# Antibody mutations against ribosomal protein uL29

Target, bacterial large ribosomal subunit protein uL29: MTAKEIRELSNTEIAQQIETLKDELFNLRFQQATGQLTNTARLKTVKKDIARMKTVLTERELSNQD

Starting antibody Fv, with VH and VL each numbered sequentially: VH: QVQLQQSGAELARPGASVKLSCKATGYDFTNSIIQWVKQRPGQGMEWIGAILPSVDMGRYTQKFKGKATLTADKSSSTAFMQLRSLASEDSAVYYCARDRFDPEGAGLDYWGQGTTLTVSS VL: QAVVTQESALTTSPGETVTLTCRSSTGAPKNPYLINWVQEKPDHLFTGLIGGNNKRLPGVPARFSGSLIGDKAALTITGAQTEDEAIYFCALMSPTDTVFGGGTKLTVL

Computed backbone of the complex, before any changes:
Amino acid sequence: MTAKEIRELSNTEIAQQIETLKDELFNLRFQQATGQLTNTARLKTVKKDIARMKTVLTERELSNQD
Amino acid sequence: QVQLQQSGAELARPGASVKLSCKATGYDFTNSIIQWVKQRPGQGMEWIGAILPSVDMGRYTQKFKGKATLTADKSSSTAFMQLRSLASEDSAVYYCARDRFDPEGAGLDYWGQGTTLTVSS
Amino acid sequence: QAVVTQESALTTSPGETVTLTCRSSTGAPKNPYLINWVQEKPDHLFTGLIGGNNKRLPGVPARFSGSLIGDKAALTITGAQTEDEAIYFCALMSPTDTVFGGGTKLTVL
């Protein structure tokens, strides 16, 4: 997801997405360990989306302190 | 060469909080998972949870939700566990272990030396 | 929640083959669940032995092997040595949690 797309989500929706992506990342690491993972690019994509979503939440927190 | 160096023994009072550390050396900290385990004297091993250092996010067993907070600092290659609202049952030795997820070895290969926490009234 | 059961103690002799077992209350270990074996020696020295049910972790002596036998997991030590006297834990690992057995104390006389 792009940063623009993420900014269209509510904080609740972003938090739910982050939790889902975290669960997916644990599952993907487990699949890697068992030799069942065929899409290693997904690992990088999930990590990147989590980082972008956390950045959007932090930006919103800082704006609300004003 | 892989080493997990844990922080020194802690003495705390009931109701306090403590933050334990686990410094990883000899490998890329972001390419594994760090598992946290509790061992009380004369008792078995109890899994607390795991931290994904790459994204600084943890997963917890139900018993430790609200008790433990797992974090990771990529710049220092250090994982942390904070325990809050300490009680006598929190007295234990706490271990971090590397969870290597690759085709040649899937499991808890390297362990820290343990941190002894004593909660006394 | 799964309960993982191990023998509390076993005794063997140098040169003998000994098998430690690990059983889950939820039945035979299978995907997505994987068995790990960990050795605890005196002074809290923990070493990983087996991951992924049967894969020997790097640096682990060849006498250690892991397998699934029927509804349980097994750690076999072929030609036990006196330094193998230790406590052995199995861990049932999944993407969501890890459950340890109570540990087996192996005595080598």

All structures here are computed, and each effect is a prediction judged at the modelled interface, not a measurement.

## Round 1: VH D99E and F101T

VH F101 lies against target R29, F30 and A33, while D99 has no steady contact. What do D99E and F101T do to the starting template?

Result: The pair is expected to hurt greatly, and no reliable pose emerges. Losing the aromatic ring may be responsible, but neither mutation is tested alone.

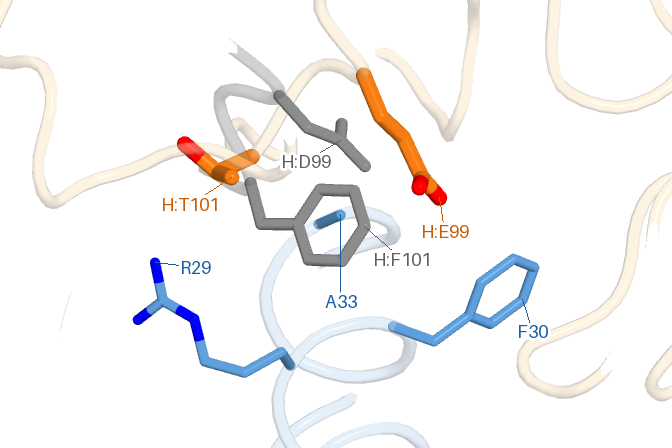
VH F101T and D99E near target R29, F30 and A33, with old side chains gray, new ones orange and target residues blue. Each close-up shows one of several predicted models, with close polar atoms joined by dashes; the text goes by what most predictions agree on, which may be fewer bonds.

## Round 2: VH S54E and VL S94D

VH S54 touches target K47, and VL S94 grazes target F30. What if both become acidic?

Result: This is expected to help, and both mutations enter the template. The pose shifts, and E54 forms salt bridges with target R29 and K47, while D94 still only grazes F30. Charge pairing is a plausible reason, though the credit cannot be divided.

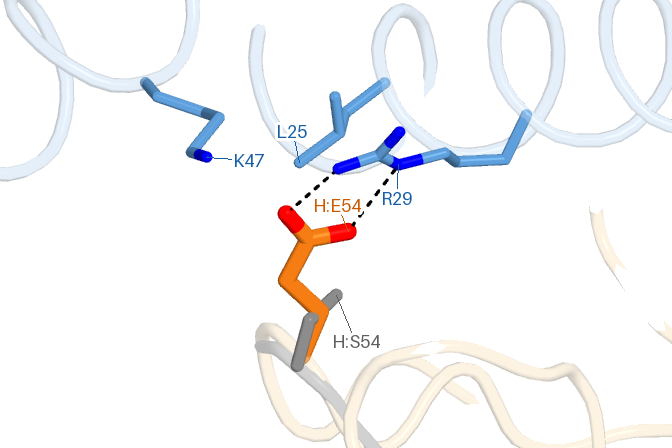
VH S54E near target L25, R29 and K47, with the old binder overlaid on the new pose.

## Round 3: VH E104I

VH E104, in CDR-H3, has no lasting target contact. Does hydrophobic isoleucine make a difference?

Result: Little change is expected, and the template stays. I104 makes no steady contact either, which probably explains the indifference.

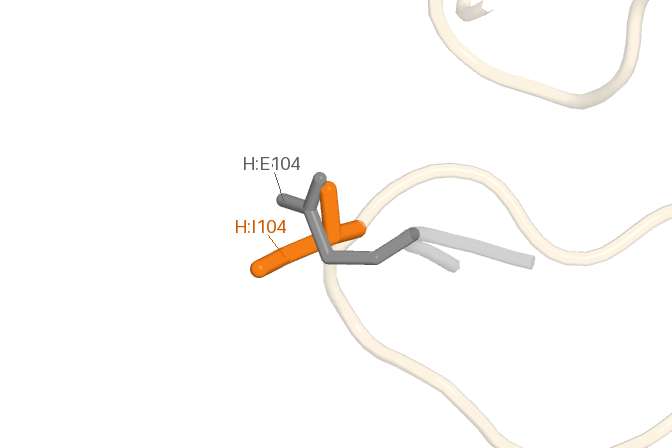
VH E104I, with no target residue near enough to draw.

## Round 4: VH R59Y

VH R59 forms a salt bridge with target D23, hydrogen-bonds to its backbone and to N27, and rests against F26. How does tyrosine compare?

Result: It is expected to hurt badly. Y59 touches target K22 and F26 but loses the polar bonds, suggesting that packing cannot replace arginine's charge and hydrogen-bond donors.

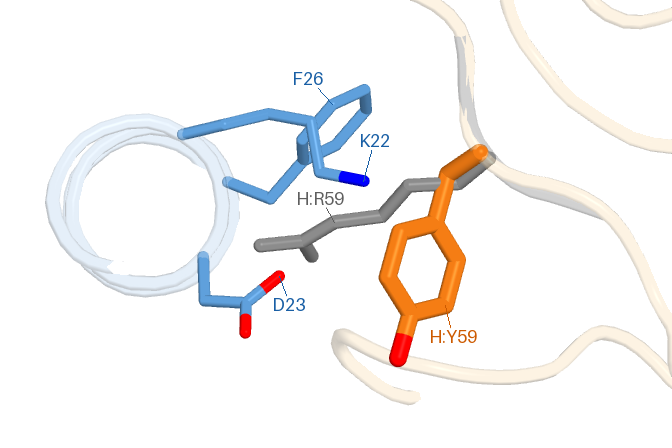
VH R59Y near target K22, D23 and F26, with the old binder overlaid on the new pose.

## Round 5: VH I51S and L52V

VH L52 nestles against target L25, F26 and R29, while I51 only brushes F26. What follows from shrinking both?

Result: The mutations are expected to hurt. S51 still brushes F26, and V52 keeps F26 but loses L25 and R29. Valine may be too short, although I51S could also unsettle the loop.

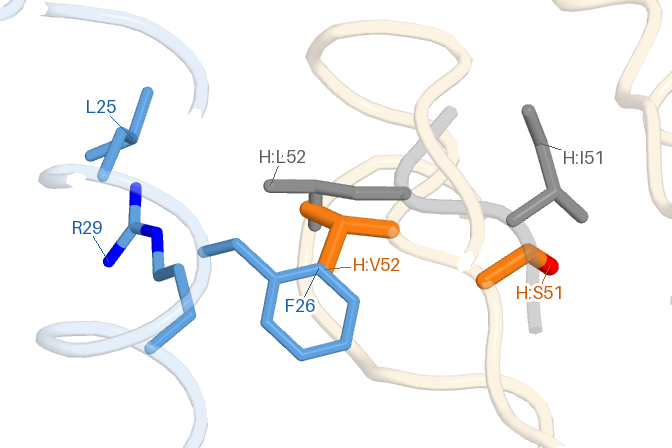
VH L52V and I51S near target L25, F26 and R29.

## Round 6: VH E54K and P103N

VH E54 pairs with target R29 and K47, and P103 skims target Q32, A33 and G35. How do lysine and asparagine fare?

Result: Together they are expected to hurt severely, leaving the pose uncertain. Lysine would face positive charges and may be repelled, while the part played by P103N is unknown.

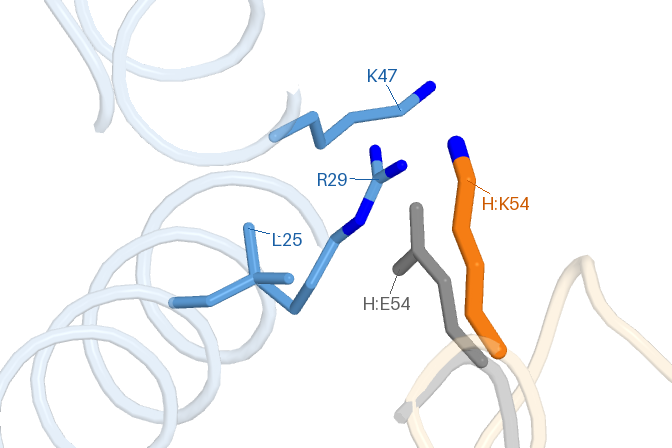
VH E54K near target L25, R29 and K47, with the variant overlaid on the earlier pose.

## Round 7: VH E54R

What if arginine alone replaces VH E54, the partner of target R29 and K47?

Result: This too is expected to hurt greatly, with no dependable placement of the antibody. Reversing this charge is enough, probably because attraction becomes repulsion.

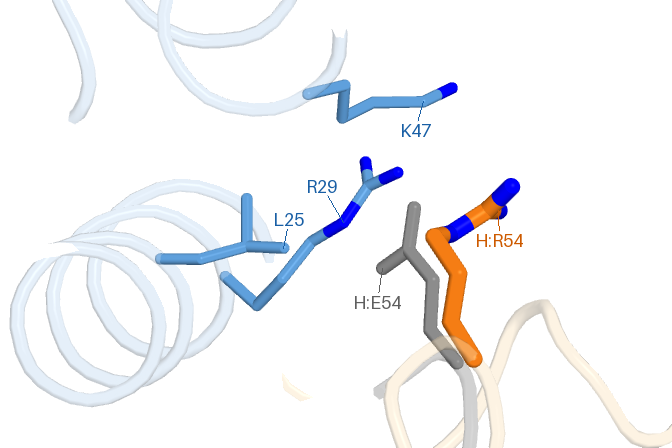
VH E54R near target L25, R29 and K47, with the variant overlaid on the earlier pose.

## Round 8: VH N31D and E54F

In the template, VH N31 has no steady contact, while E54 bridges target R29 and K47. What if N31 becomes acidic and E54 aromatic?

Result: The combination is expected to hurt considerably. D31 forms a salt bridge with K47 and a backbone hydrogen bond to R29, and F54 leans on target L25 and K47. These contacts apparently cannot replace the glutamate's.

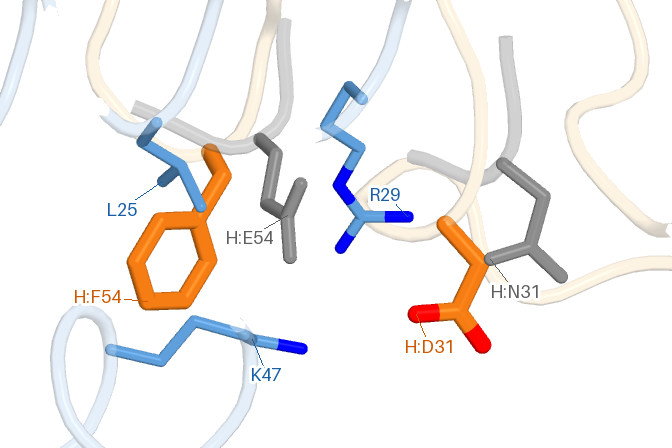
VH E54F and N31D near target L25, R29 and K47.

## Round 9: VH E54D

Aspartate has the same charge as VH E54 but is one carbon shorter. How does it fare beside target R29 and K47?

Result: The shorter acid is expected to hurt, though less than arginine. D54 keeps the salt bridge to K47 but loses R29, so reach seems to matter alongside charge.

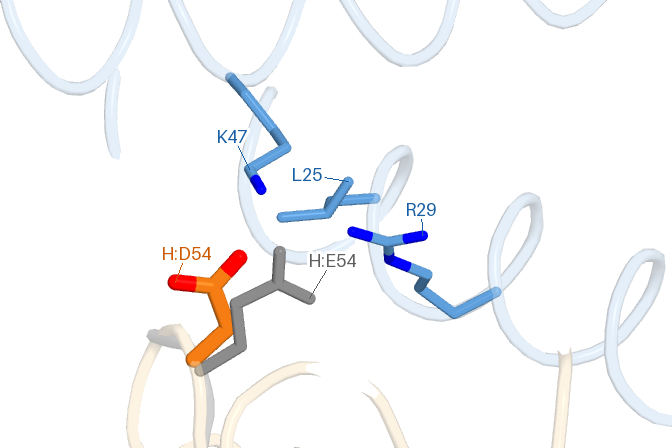
VH E54D near target L25, R29 and K47.

## Round 10: VH L52G

VH L52 covers target L25, F26 and R29. What does removing its side chain do?

Result: Glycine is expected to hurt sharply, and no trustworthy pose is found. It likely leaves a hydrophobic gap and may loosen CDR-H2.

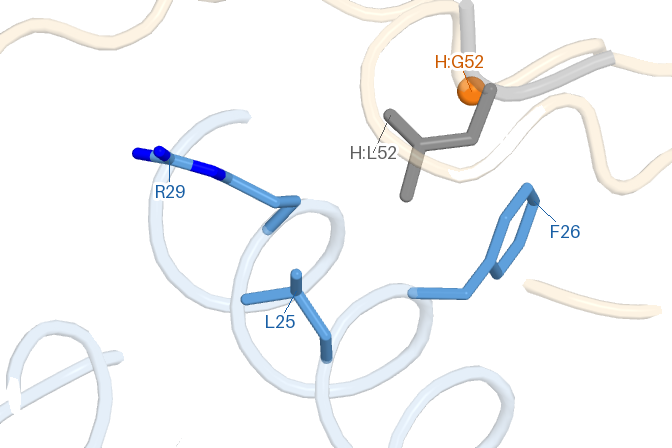
VH L52G near target L25, F26 and R29.

## Round 11: VH F101R and VL Y33L

VH F101 now contacts target R29 and Q32 and shares a backbone hydrogen bond with A33. VL Y33 touches target T34. What happens when both rings are replaced?

Result: The pair is expected to hurt a great deal. R101 keeps Q32 but loses the A33 bond and brings positive charge near R29, while L33 touches target Q36 instead of T34. Repulsion and lost aromatic packing may both contribute.

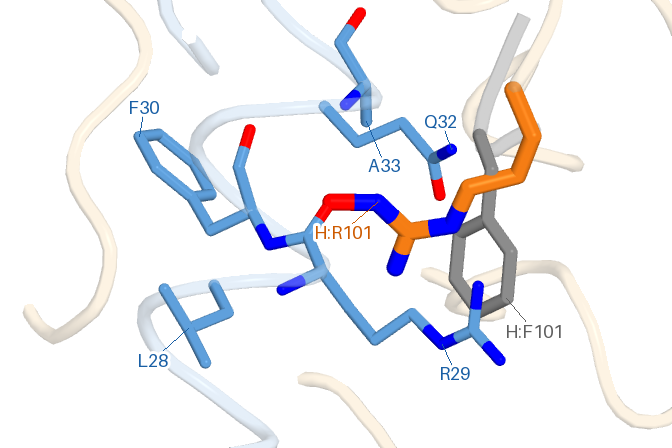
VH F101R near target R29, F30, Q32 and A33.

## Round 12: VH E54Q and F101W

VH E54 pairs with target R29 and K47, and F101 meets R29, Q32 and A33. What do a neutral amide and a larger ring bring?

Result: They are expected to hurt heavily, and the pose is unresolved. Glutamine cannot form salt bridges and tryptophan may crowd the site, so either could be responsible.

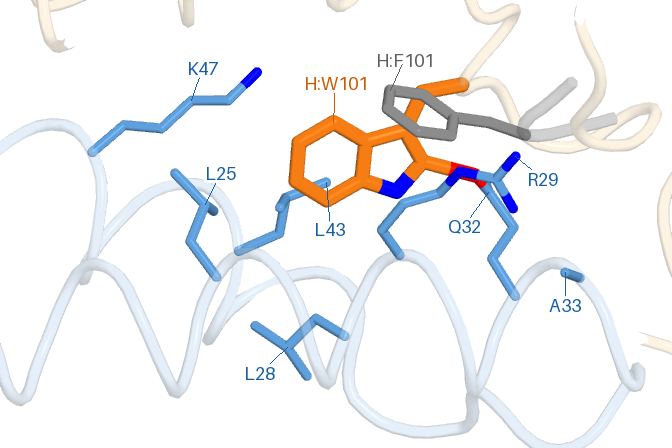
VH F101W near target residues including R29, Q32 and A33.

## Round 13: VH F101L and VL P95R

VH F101 sits by target R29, Q32 and A33, and VL P95 rests against target F30. How do leucine and arginine compare?

Result: This pairing is expected to hurt substantially. Of F101's partners, L101 retains only R29, while R95 still touches F30. Reduced packing or a CDR-L3 reshaped without proline could explain it.

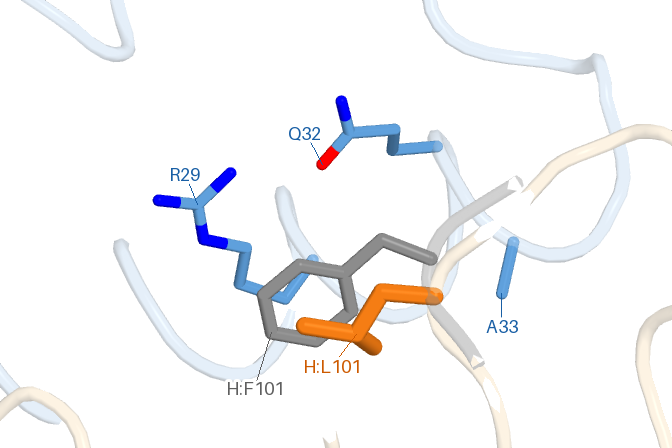
VH F101L near target R29, Q32 and A33.

## Round 14: VL M93D

VL M93 lies against target F30. What is the effect of aspartate there?

Result: It is expected to hurt greatly. D93 still touches F30, so the likely cause is chemical: a carboxylate is costly to shield from water and suits a nonpolar ring less than methionine does.

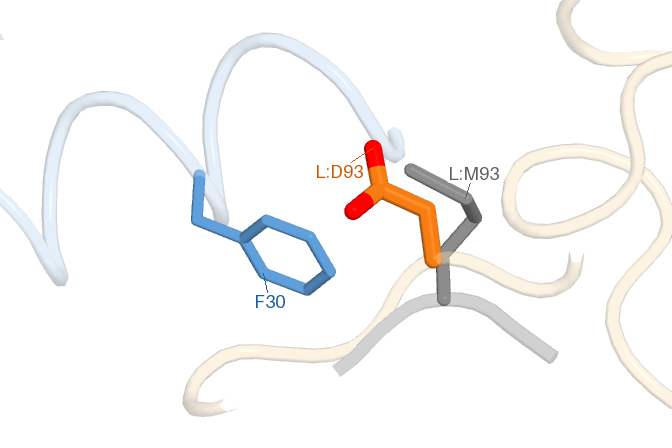
VL M93D beside target F30.

## Round 15: VH P103D

VH P103 makes only glancing contact with target Q32, A33 and G35. What does aspartate do here?

Result: The mutation is expected to help and joins the template. D103 has no steady contact itself, but VH E104 now touches target G35, VH G105 gains a backbone hydrogen bond with target A33, and VH A50 meets target F26. Removing proline's constraint may let CDR-H3 settle closer.

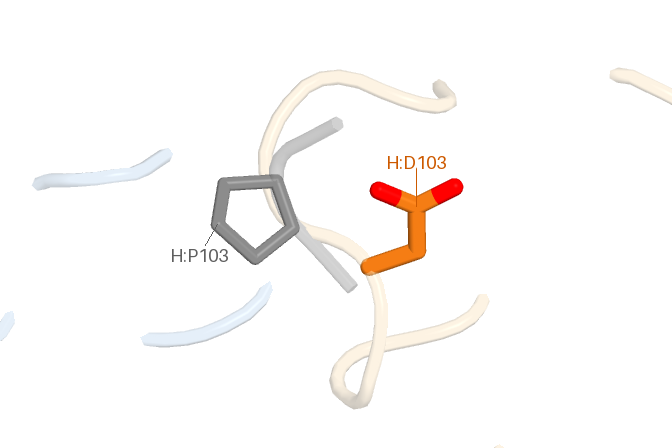
VH P103D, with the old binder overlaid on the new pose and no target residue near enough to draw.

## Round 16: VH L52I and R100K

VH L52 contacts target L25, F26 and R29, while R100 brushes target A33. What do these conservative swaps do?

Result: They are expected to hurt badly. The pose shifts, I52 keeps L25 and F26 but loses R29, and K100 has no steady contact. As with valine, branching near the backbone may fit poorly, though R100K could share the blame.

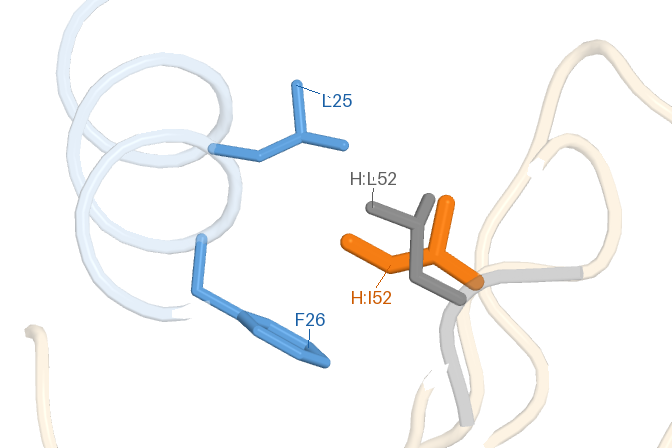
VH L52I near target L25 and F26, with the old binder overlaid on the new pose.

## Round 17: VH V55D

VH V55 touches target K22 and L25 and makes a backbone hydrogen bond to K22. How does an acid fare near this lysine?

Result: Aspartate is expected to hurt severely. D55 only skims target L25, I50 and K54, forming no salt bridge, and VH E104 and G105 lose their target contacts. The site seems to need nonpolar packing.

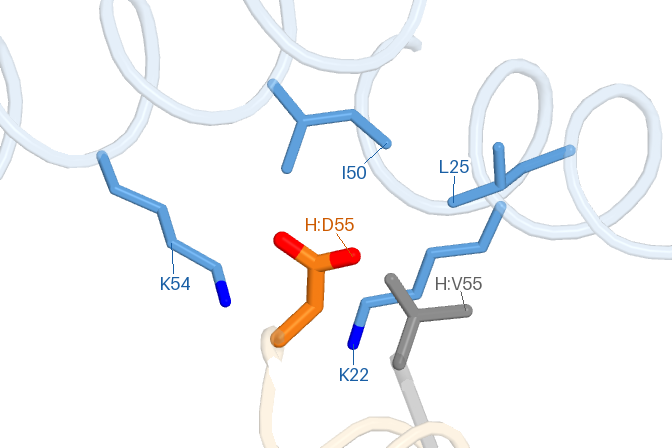
VH V55D near target K22, L25, I50 and K54.

## What this target wants

The best design comes from round 15 and carries VH S54E, VH P103D and VL S94D. It is predicted to be far better than the start, with a confidently modelled interface.

Final sequence: VH: QVQLQQSGAELARPGASVKLSCKATGYDFTNSIIQWVKQRPGQGMEWIGAILPEVDMGRYTQKFKGKATLTADKSSSTAFMQLRSLASEDSAVYYCARDRFDDEGAGLDYWGQGTTLTVSS VL: QAVVTQESALTTSPGETVTLTCRSSTGAPKNPYLINWVQEKPDHLFTGLIGGNNKRLPGVPARFSGSLIGDKAALTITGAQTEDEAIYFCALMDPTDTVFGGGTKLTVL

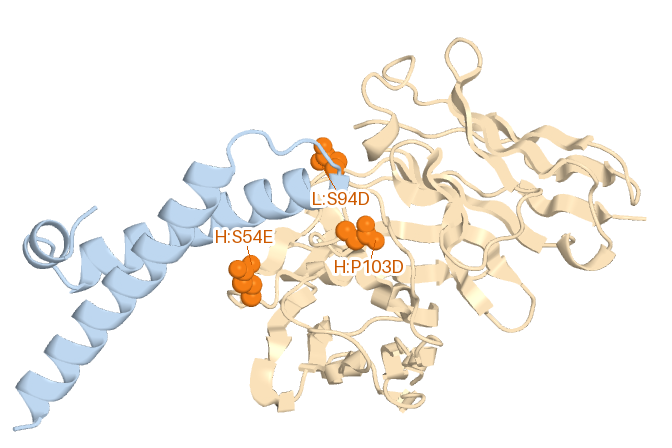
The final complex, with the target pale blue, the binder pale orange and side chains that differ from the start as orange spheres.

The predictions favor nonpolar cover for the target's helical face: leucine at VH 52 against L25, F26 and R29, valine at VH 55 against K22 and L25, and methionine at VL 93 against F30. Phenylalanine at VH 101 also appears preferred, although it is only ever changed alongside another residue.

They favor matched charges around that patch: glutamate at VH 54, long enough to reach target R29, and arginine at VH 59 for target D23 and N27. At VH 103, aspartate is preferred to proline, apparently through the contacts its neighbors gain.

They disfavor positive charge at VH 54, tyrosine at VH 59, removing the side chain at VH 52, and aspartate at VH 55 or VL 93.